# Fitting a helical minibinder to a lipocalin-like protein

An arginine stood out at this site, its long, positively charged side chain rising from a strand near a loop bearing a histidine. It belonged to the target, a lipocalin-like domain-containing protein from Sphingomonadaceae, and it faced a 68-residue minibinder.

Target sequence: MALNIGATLAPLALLASCEAMAAASGSPANPLVGSWHIVWMDNQDASGKTIRRTDRQGQLIYTPDGHMSVQVMYPQGEAQEPEGPVQYASDGYEASYGRYDIDRTHRTVTHHVQAAMMHALVGRDLPRFYSFADGRLTLRSTDPKEHWSVTWERDRD

Starting binder: SKEEYKKEYKEAKKLYDELYEIIEKDGKFLEENPDSPKAEKKEKEIDATIDILWELNFMMYKLKKLIG

Co-folded model of the target and the binder:
Amino acid sequence: MALNIGATLAPLALLASCEAMAAASGSPANPLVGSWHIVWMDNQDASGKTIRRTDRQGQLIYTPDGHMSVQVMYPQGEAQEPEGPVQYASDGYEASYGRYDIDRTHRTVTHHVQAAMMHALVGRDLPRFYSFADGRLTLRSTDPKEHWSVTWERDRD
Amino acid sequence: SKEEYKKEYKEAKKLYDELYEIIEKDGKFLEENPDSPKAEKKEKEIDATIDILWELNFMMYKLKKLIG
Repeated sequence: MALNIGATLAPLALLASCEAMAAASGSPANPLVGSWHIVWMDNQDASGKTIRRTDRQGQLIYTPDGHMSVQVMYPQGEAQEPEGPVQYASDGYEASYGRYDIDRTHRTVTHHVQAAMMHALVGRDLPRFYSFADGRLTLRSTDPKEHWSVTWERDRD
Repeated sequence: SKEEYKKEYKEAKKLYDELYEIIEKDGKFLEENPDSPKAEKKEKEIDATIDILWELNFMMYKLKKLIG
């Protein structure tokens, strides 16, 4: 039974919640779980043109028990694109961790930030649209005052 | 003109609402029928629709600013 992957070493109490994990495996209730690296980051300039950056490094992690962590390192000397209302990066680095929830119907993941490089983000709830295409995950701003997206690819063993 | 922007906003809003309803219907279907042979197609439809809703949401925001 392939449904026991990743849960076979769990304590008996975790086995009691394996029904939720089995549902996730057969019809993934939480398709975000895993470790991801950046493929590209898109921003919009003032004229509405897309600026695509393929030179960011980053890791995004979602755990089955509701924790998230994200880091993005810009190339040396690069800064966050200045056109958005929110500053996520300091000295070419974004970082935050906390908890998360998903709404699969509306394709949103909300980051409940417990700690961040930018202290103004601490304690905020940051919703993102998510979608999958061609085996890649794209997270998008939900606040229309900004128009960024980041495309991630699942890390492989 | 403001009248043109208002017309474009209404059209974008109508399309947004129609697509949002599709996401809710497909999401409900998937929740109730996780093993359906239609599930993969509906997942892809929702994912493609998210990108369009995202663009429409941004377009409506810009139009609303132009209208005043």

All structures, and all gains, losses and ties in binding, were computed rather than measured.

The binder's first helix lay against the target's loop at His106. Its second crossed the strands from Arg107 past Phe129 and Arg140 to the loop holding Pro144 and His147. Each mutant was compared with the template, the best design up to that point. All mutations were in the binder, and residues numbered above 100 belong to the target.

## E24D/D47L/I50Y/F58M

With E24D/D47L/I50Y/F58M, predicted affinity fell sharply. No reliable pose emerged. In the template, Glu24 hydrogen-bonded to His106, Asp47 paired with Arg107, Ile50 lay against Arg107, Phe129 and Ser131, and Phe58 touched His147. Leucine could not replace that charge pair, and tyrosine may have crowded the strands.

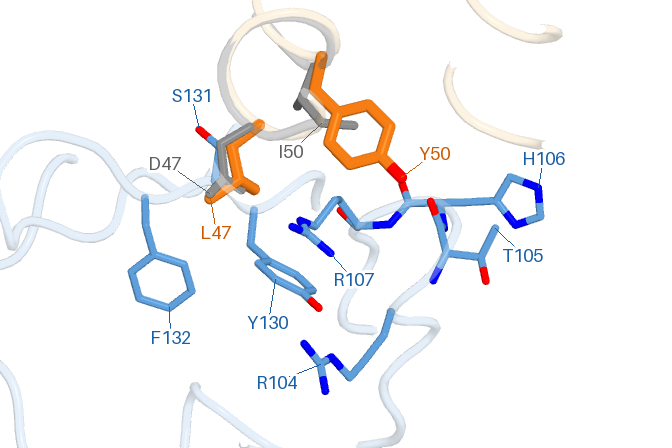
I50Y and D47L overlaid on the earlier pose near Arg107, Ser131 and Phe132, with old side chains gray, new ones orange and target residues blue. Dashes in these pictures mark polar contacts in a single prediction; the description keeps to bonds found in a majority of the models.

## N57M/F58Y

The computed binding outlook for N57M/F58Y was positive. Asn57 had hydrogen-bonded to the Thr142 backbone and touched Pro144; in a shifted pose, Met57 rested on Phe129 instead. Tyr58 kept the His147 contact and also reached the target's Gln44. Flexible, nonpolar methionine suits an aromatic surface, which may have helped offset the hydrogen bonds lost, including those from binder Asp47 and Trp54. This mutant became the template.

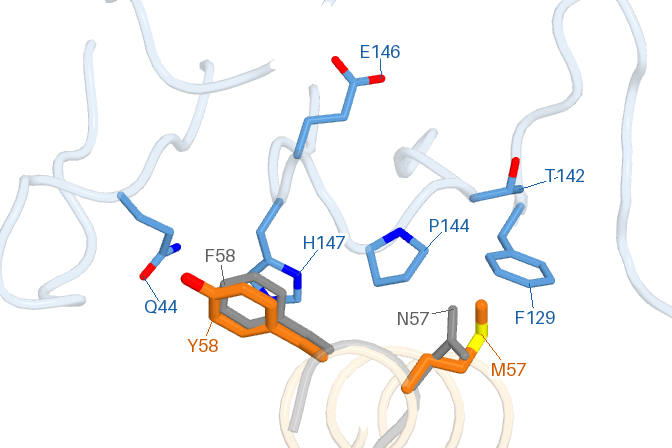
N57M and F58Y with the target's Gln44, Phe129, Thr142 and His147.

## D47E/M57N

As a result of D47E/M57N, modelled affinity decreased greatly. Glu47 kept the Arg107 salt bridge and gained a bond to the Phe132 backbone, but stopped packing on that residue. Asn57 left Phe129 for Thr142 and Pro144, while binder Glu43 lost its pairing with Arg104. The added hydrogen bonds apparently did not compensate.

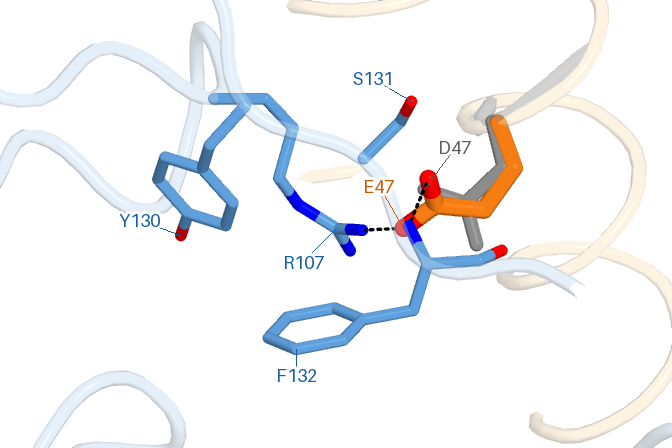
D47E near Arg107, Ser131 and Phe132, with the old binder overlaid on the new pose.

## W54F/Y58F

The short version for W54F/Y58F was much weaker predicted binding. Trp54 had spanned Phe129, Arg140, His147, Trp148 and Ser149, and hydrogen-bonded to the Ser141 backbone. Phe54, smaller and lacking the indole NH, touched only Arg140 and His147. Since Phe58 preserved its predecessor's contacts, position 54 was the likelier cause.

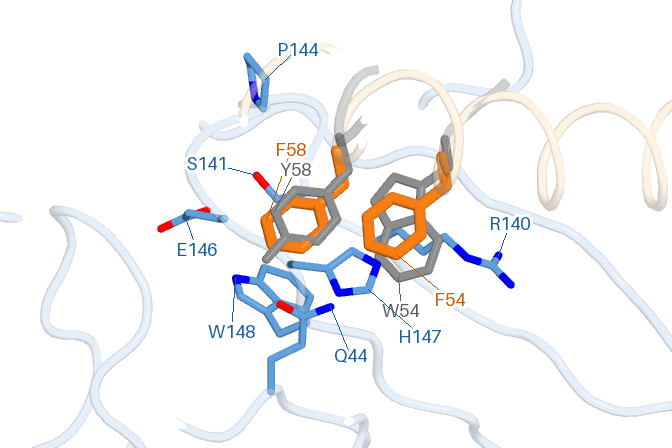
W54F and Y58F with the target's Gln44, Arg140, Ser141, His147 and Trp148.

## G27N/M57R

When the binder carried G27N/M57R, its expected affinity fell. Gly27, in the first helix, had only grazed Thr105, whereas Asn27 hydrogen-bonded to Arg107 and the backbone of Arg104 and Thr105. Arg57 stayed on Phe129 and bonded to the Thr142 backbone. Although binder Tyr58 lost the target's Gln44, these richer contacts did not explain the decline.

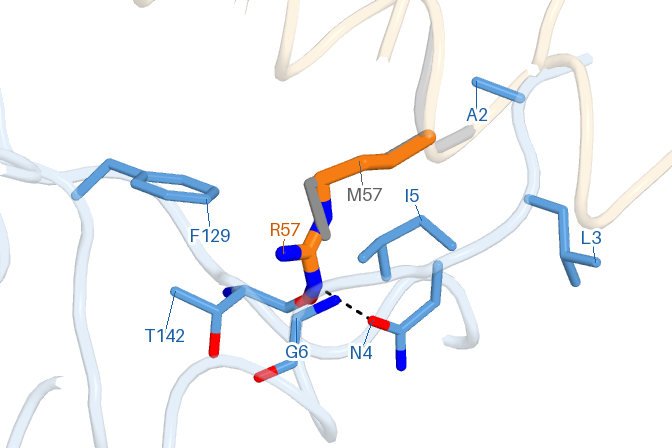
M57R near Phe129 and Thr142, with the old binder overlaid on the new pose.

## E24A/E31K/I46R/W54D

For E24A/E31K/I46R/W54D, the predicted outlook was strongly negative. The mutant could not be placed with confidence. Alanine could not reproduce Glu24's bond to His106, Glu31 had only brushed Thr105, and arginine put a positive charge where Ile46 had packed on Arg107. Aspartate also removed the broad ring of Trp54, so several causes were plausible.

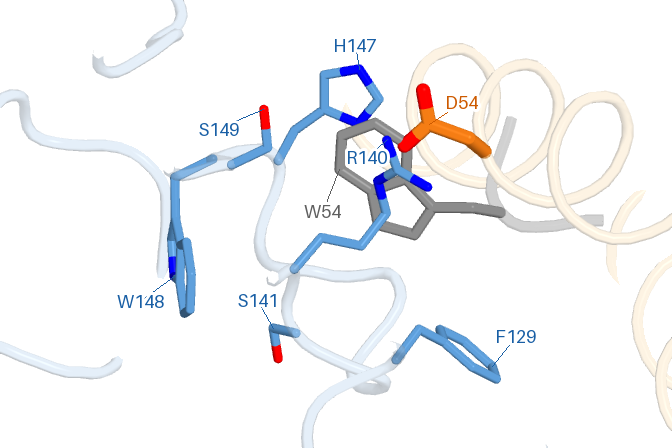
W54D beside Phe129, Arg140, His147 and Trp148.

## E31H/W54E

Following E31H/W54E, computed affinity dropped steeply. The pose was again uncertain. Glu31 had made little contact, so suspicion fell on Trp54: glutamate might complement Arg140 in charge, but could hardly cover the surrounding aromatic residues.

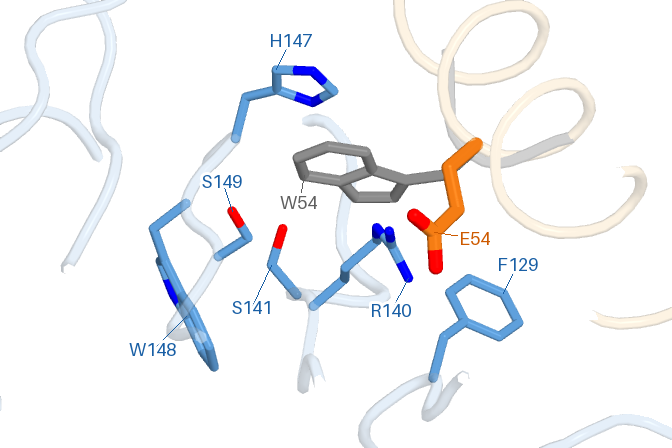
W54E overlaid on the earlier pose near Phe129, Arg140, His147 and Trp148.

## I46V/D51A

In brief, I46V/D51A was predicted to bind far worse. Val46 still packed on Arg107, but Ala51 gave up the salt bridge from Asp51 to Arg140. As the pose shifted, binder Tyr20 lost its bond to His106 and Trp54 left Ser149, although binder Leu53 and Met57 gained packing. No single change could be blamed.

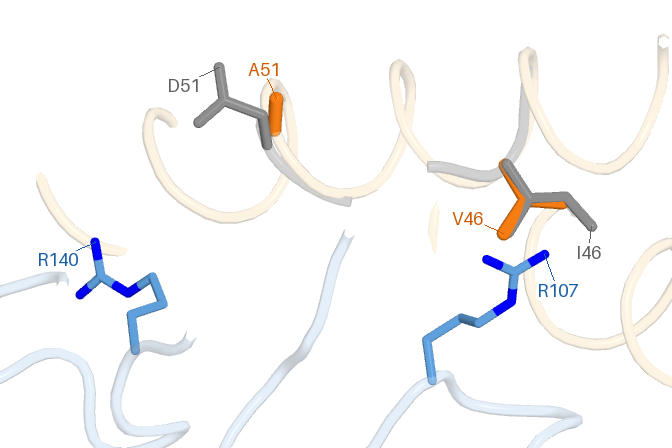
I46V and D51A with Arg107 and Arg140.

## G27T/W54K/E55L/Y61A

Given G27T/W54K/E55L/Y61A, the binder's modelled affinity fell a long way. It adopted a different pose, with Thr27 bonding to Arg107. Lys54 found backbone partners at Ser141, Asp143 and Glu146, but retained only Phe129 from tryptophan's packing. Leu55 lost Glu55's bond to His147, and Ala61 scarcely reached Pro144, where Tyr61 had covered both it and Lys145. Losing so much aromatic surface probably outweighed the new bonds.

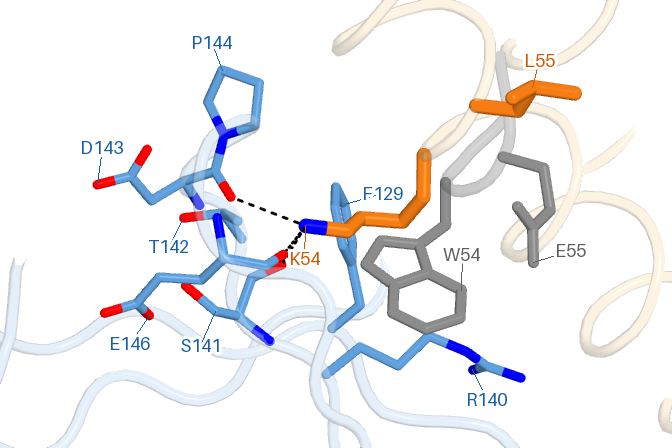
W54K and E55L with Phe129, Ser141, Asp143 and Glu146.

## G27S/I46V/D47N/D51G

The predicted outlook for G27S/I46V/D47N/D51G was favorable. Ser27 filled the space left by glycine, bonding to Arg107 and the Thr105 backbone, while Val46 stayed on Arg107. Asn47 traded the Arg107 salt bridge for a bond to the Phe132 backbone, and Gly51 only grazed Arg140. In the shifted pose, binder Glu24 and Glu31 packed on Thr105 and Arg104, respectively.

Closer fit along that loop may have repaid the lost charge pairs. Because Val46 and loss of the Arg140 bridge also appeared in I46V/D51A, neither alone dictated the outcome. This mutant became the template.

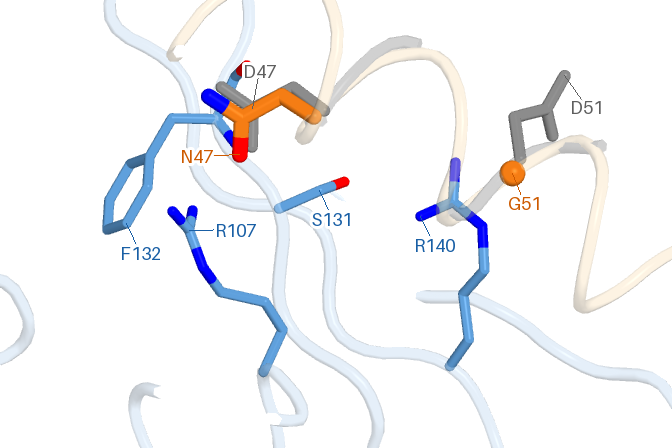
D47N and D51G near Arg107, Phe132 and Arg140, with the old binder overlaid on the new pose.

## Y16F/Y20K

After Y16F/Y20K, computed affinity roughly held. Position 16 made no lasting contact with either ring. Lys20 abandoned Tyr20's packing on His106, and binder Ser27 lost its bond to Thr105, suggesting that these contacts were dispensable. The template was kept.

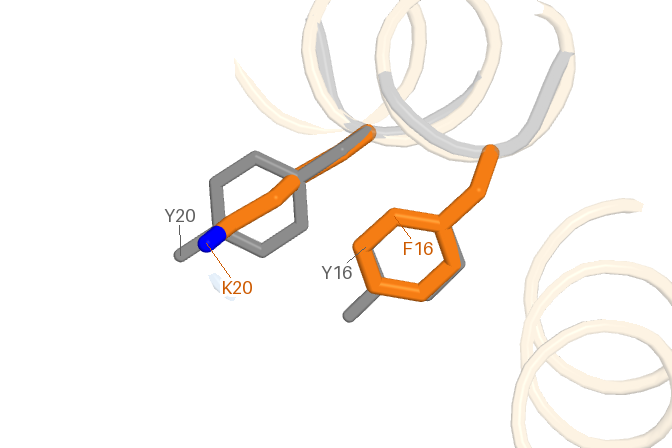
Y20K and Y16F, with the old binder overlaid on the new pose and no target residue close enough to draw.

## I23Q/L53F

The short version for I23Q/L53F was much poorer predicted binding. No dependable pose was found. Ile23 had lightly touched Thr105 and Arg107, and Leu53 had packed on Phe129. A polar glutamine or a bulkier ring might have disturbed either the interface or the packing between the binder's helices.

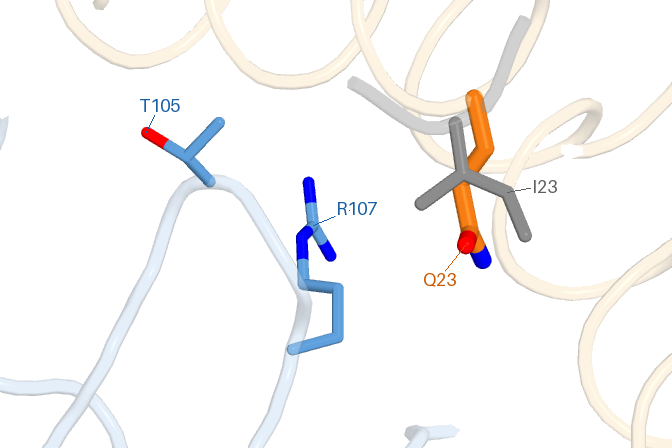
I23Q overlaid on the earlier pose near Thr105 and Arg107.

## E24Q/W54F/E55I/M57N

With E24Q/W54F/E55I/M57N in the binder, expected affinity plunged. Its placement was unresolved. The mutations altered the hydrogen-bond partners of His106 and His147, shrank Trp54, and removed the methionine now spanning Phe129, Thr142 and Pro144. Phe54 and Asn57 had each appeared in an earlier steep decline.

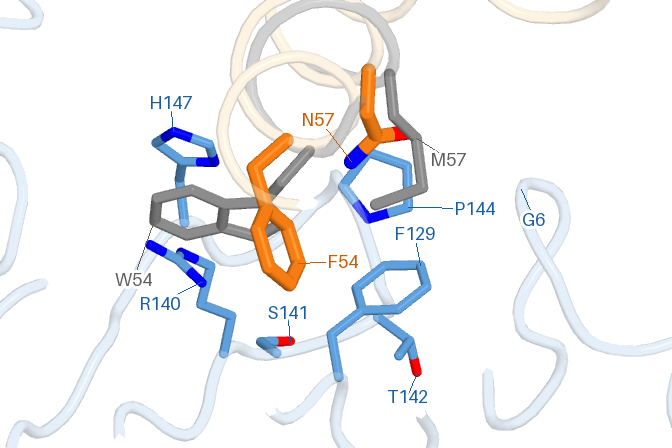
W54F and M57N overlaid on the earlier pose near Phe129, Arg140, Thr142 and Pro144.

## E32K/Y58W

The modelled binding outlook for E32K/Y58W was neutral. Position 32 had no stable target contact with either charge. Trp58 kept Tyr58's packing on His147 and added Glu146, so this edge seemed to accommodate a larger ring without rewarding it. The template stayed unchanged.

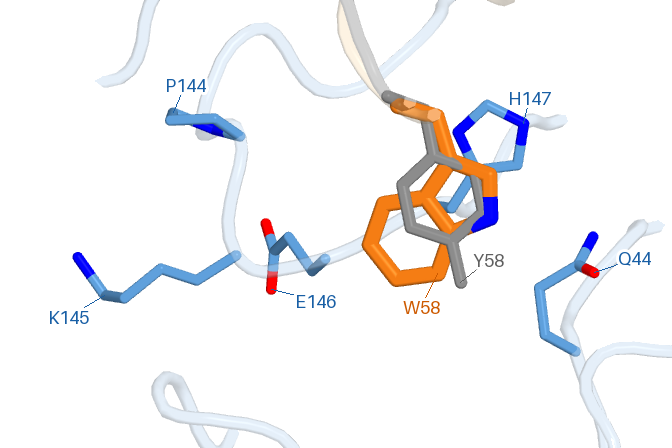
Y58W beside Pro144, Glu146 and His147.

## E31D/E43D/W54H/M57F

As a result of E31D/E43D/W54H/M57F, predicted affinity decreased sharply. No trustworthy pose resulted. Shorter aspartates may not have reached as Glu31 did to Arg104 and Thr105, or Glu43 to Arg107. Histidine offered less surface than Trp54, and phenylalanine less flexibility than Met57.

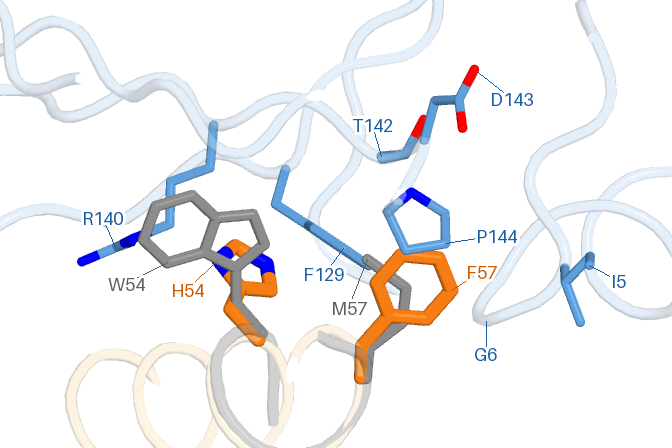
W54H and M57F overlaid on the earlier pose near Phe129, Arg140, Thr142 and Pro144.

## N47Q/Y61F

In short, N47Q/Y61F was expected to bind far worse. Even these conservative changes left the pose in doubt. Asn47 had fitted against Ser131 and Phe132, bonding to the latter's backbone, and Tyr61 had rested on Pro144 and Lys145. An extra methylene or a missing hydroxyl may have mattered, but the contacts did not account for so large a loss.

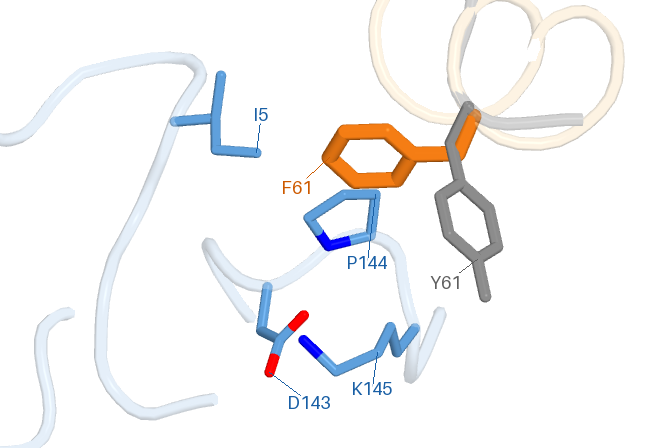
Y61F overlaid on the earlier pose near Pro144 and Lys145.

## What the target wanted

The best design carried G27S/I46V/D47N/D51G together with N57M/F58Y. It had a confidently modelled interface and was predicted to bind far better than the start.

Final binder: SKEEYKKEYKEAKKLYDELYEIIEKDSKFLEENPDSPKAEKKEKEVNATIGILWELMYMMYKLKKLIG

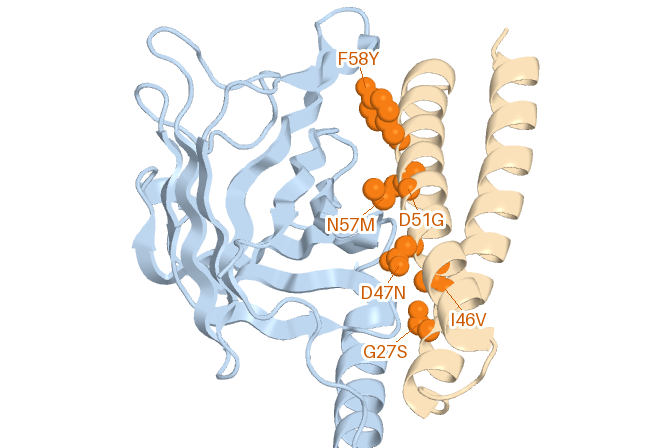
The final complex, with the target pale blue, the binder pale orange and side chains differing from the start as orange spheres.

The predictions favored tryptophan at binder position 54, covering the patch from Phe129 to Trp148 and bonding to the Ser141 backbone. Every mutant replacing it fared far worse, though each carried other mutations. Around it, they favored nonpolar Ile50, Leu53 and Met57 on Phe129, an aromatic residue at 58 and Glu55 beside His147, and Tyr61 on Pro144 and Lys145.

At the other end, the preferred binder met Arg107 with acidic Glu43, compact Val46 and small, polar Ser27. Asn47 bonded to the Phe132 backbone, while Glu24 and Glu31 held the loop from Arg104 to His106. Binder positions 16, 20 and 32 appeared more tolerant.

The predictions argued against shrinking or charging position 54 and, more tentatively, against polar residues at 57 or longer side chains at 47. They favored close packing with well-placed hydrogen bonds over simply accumulating polar contacts.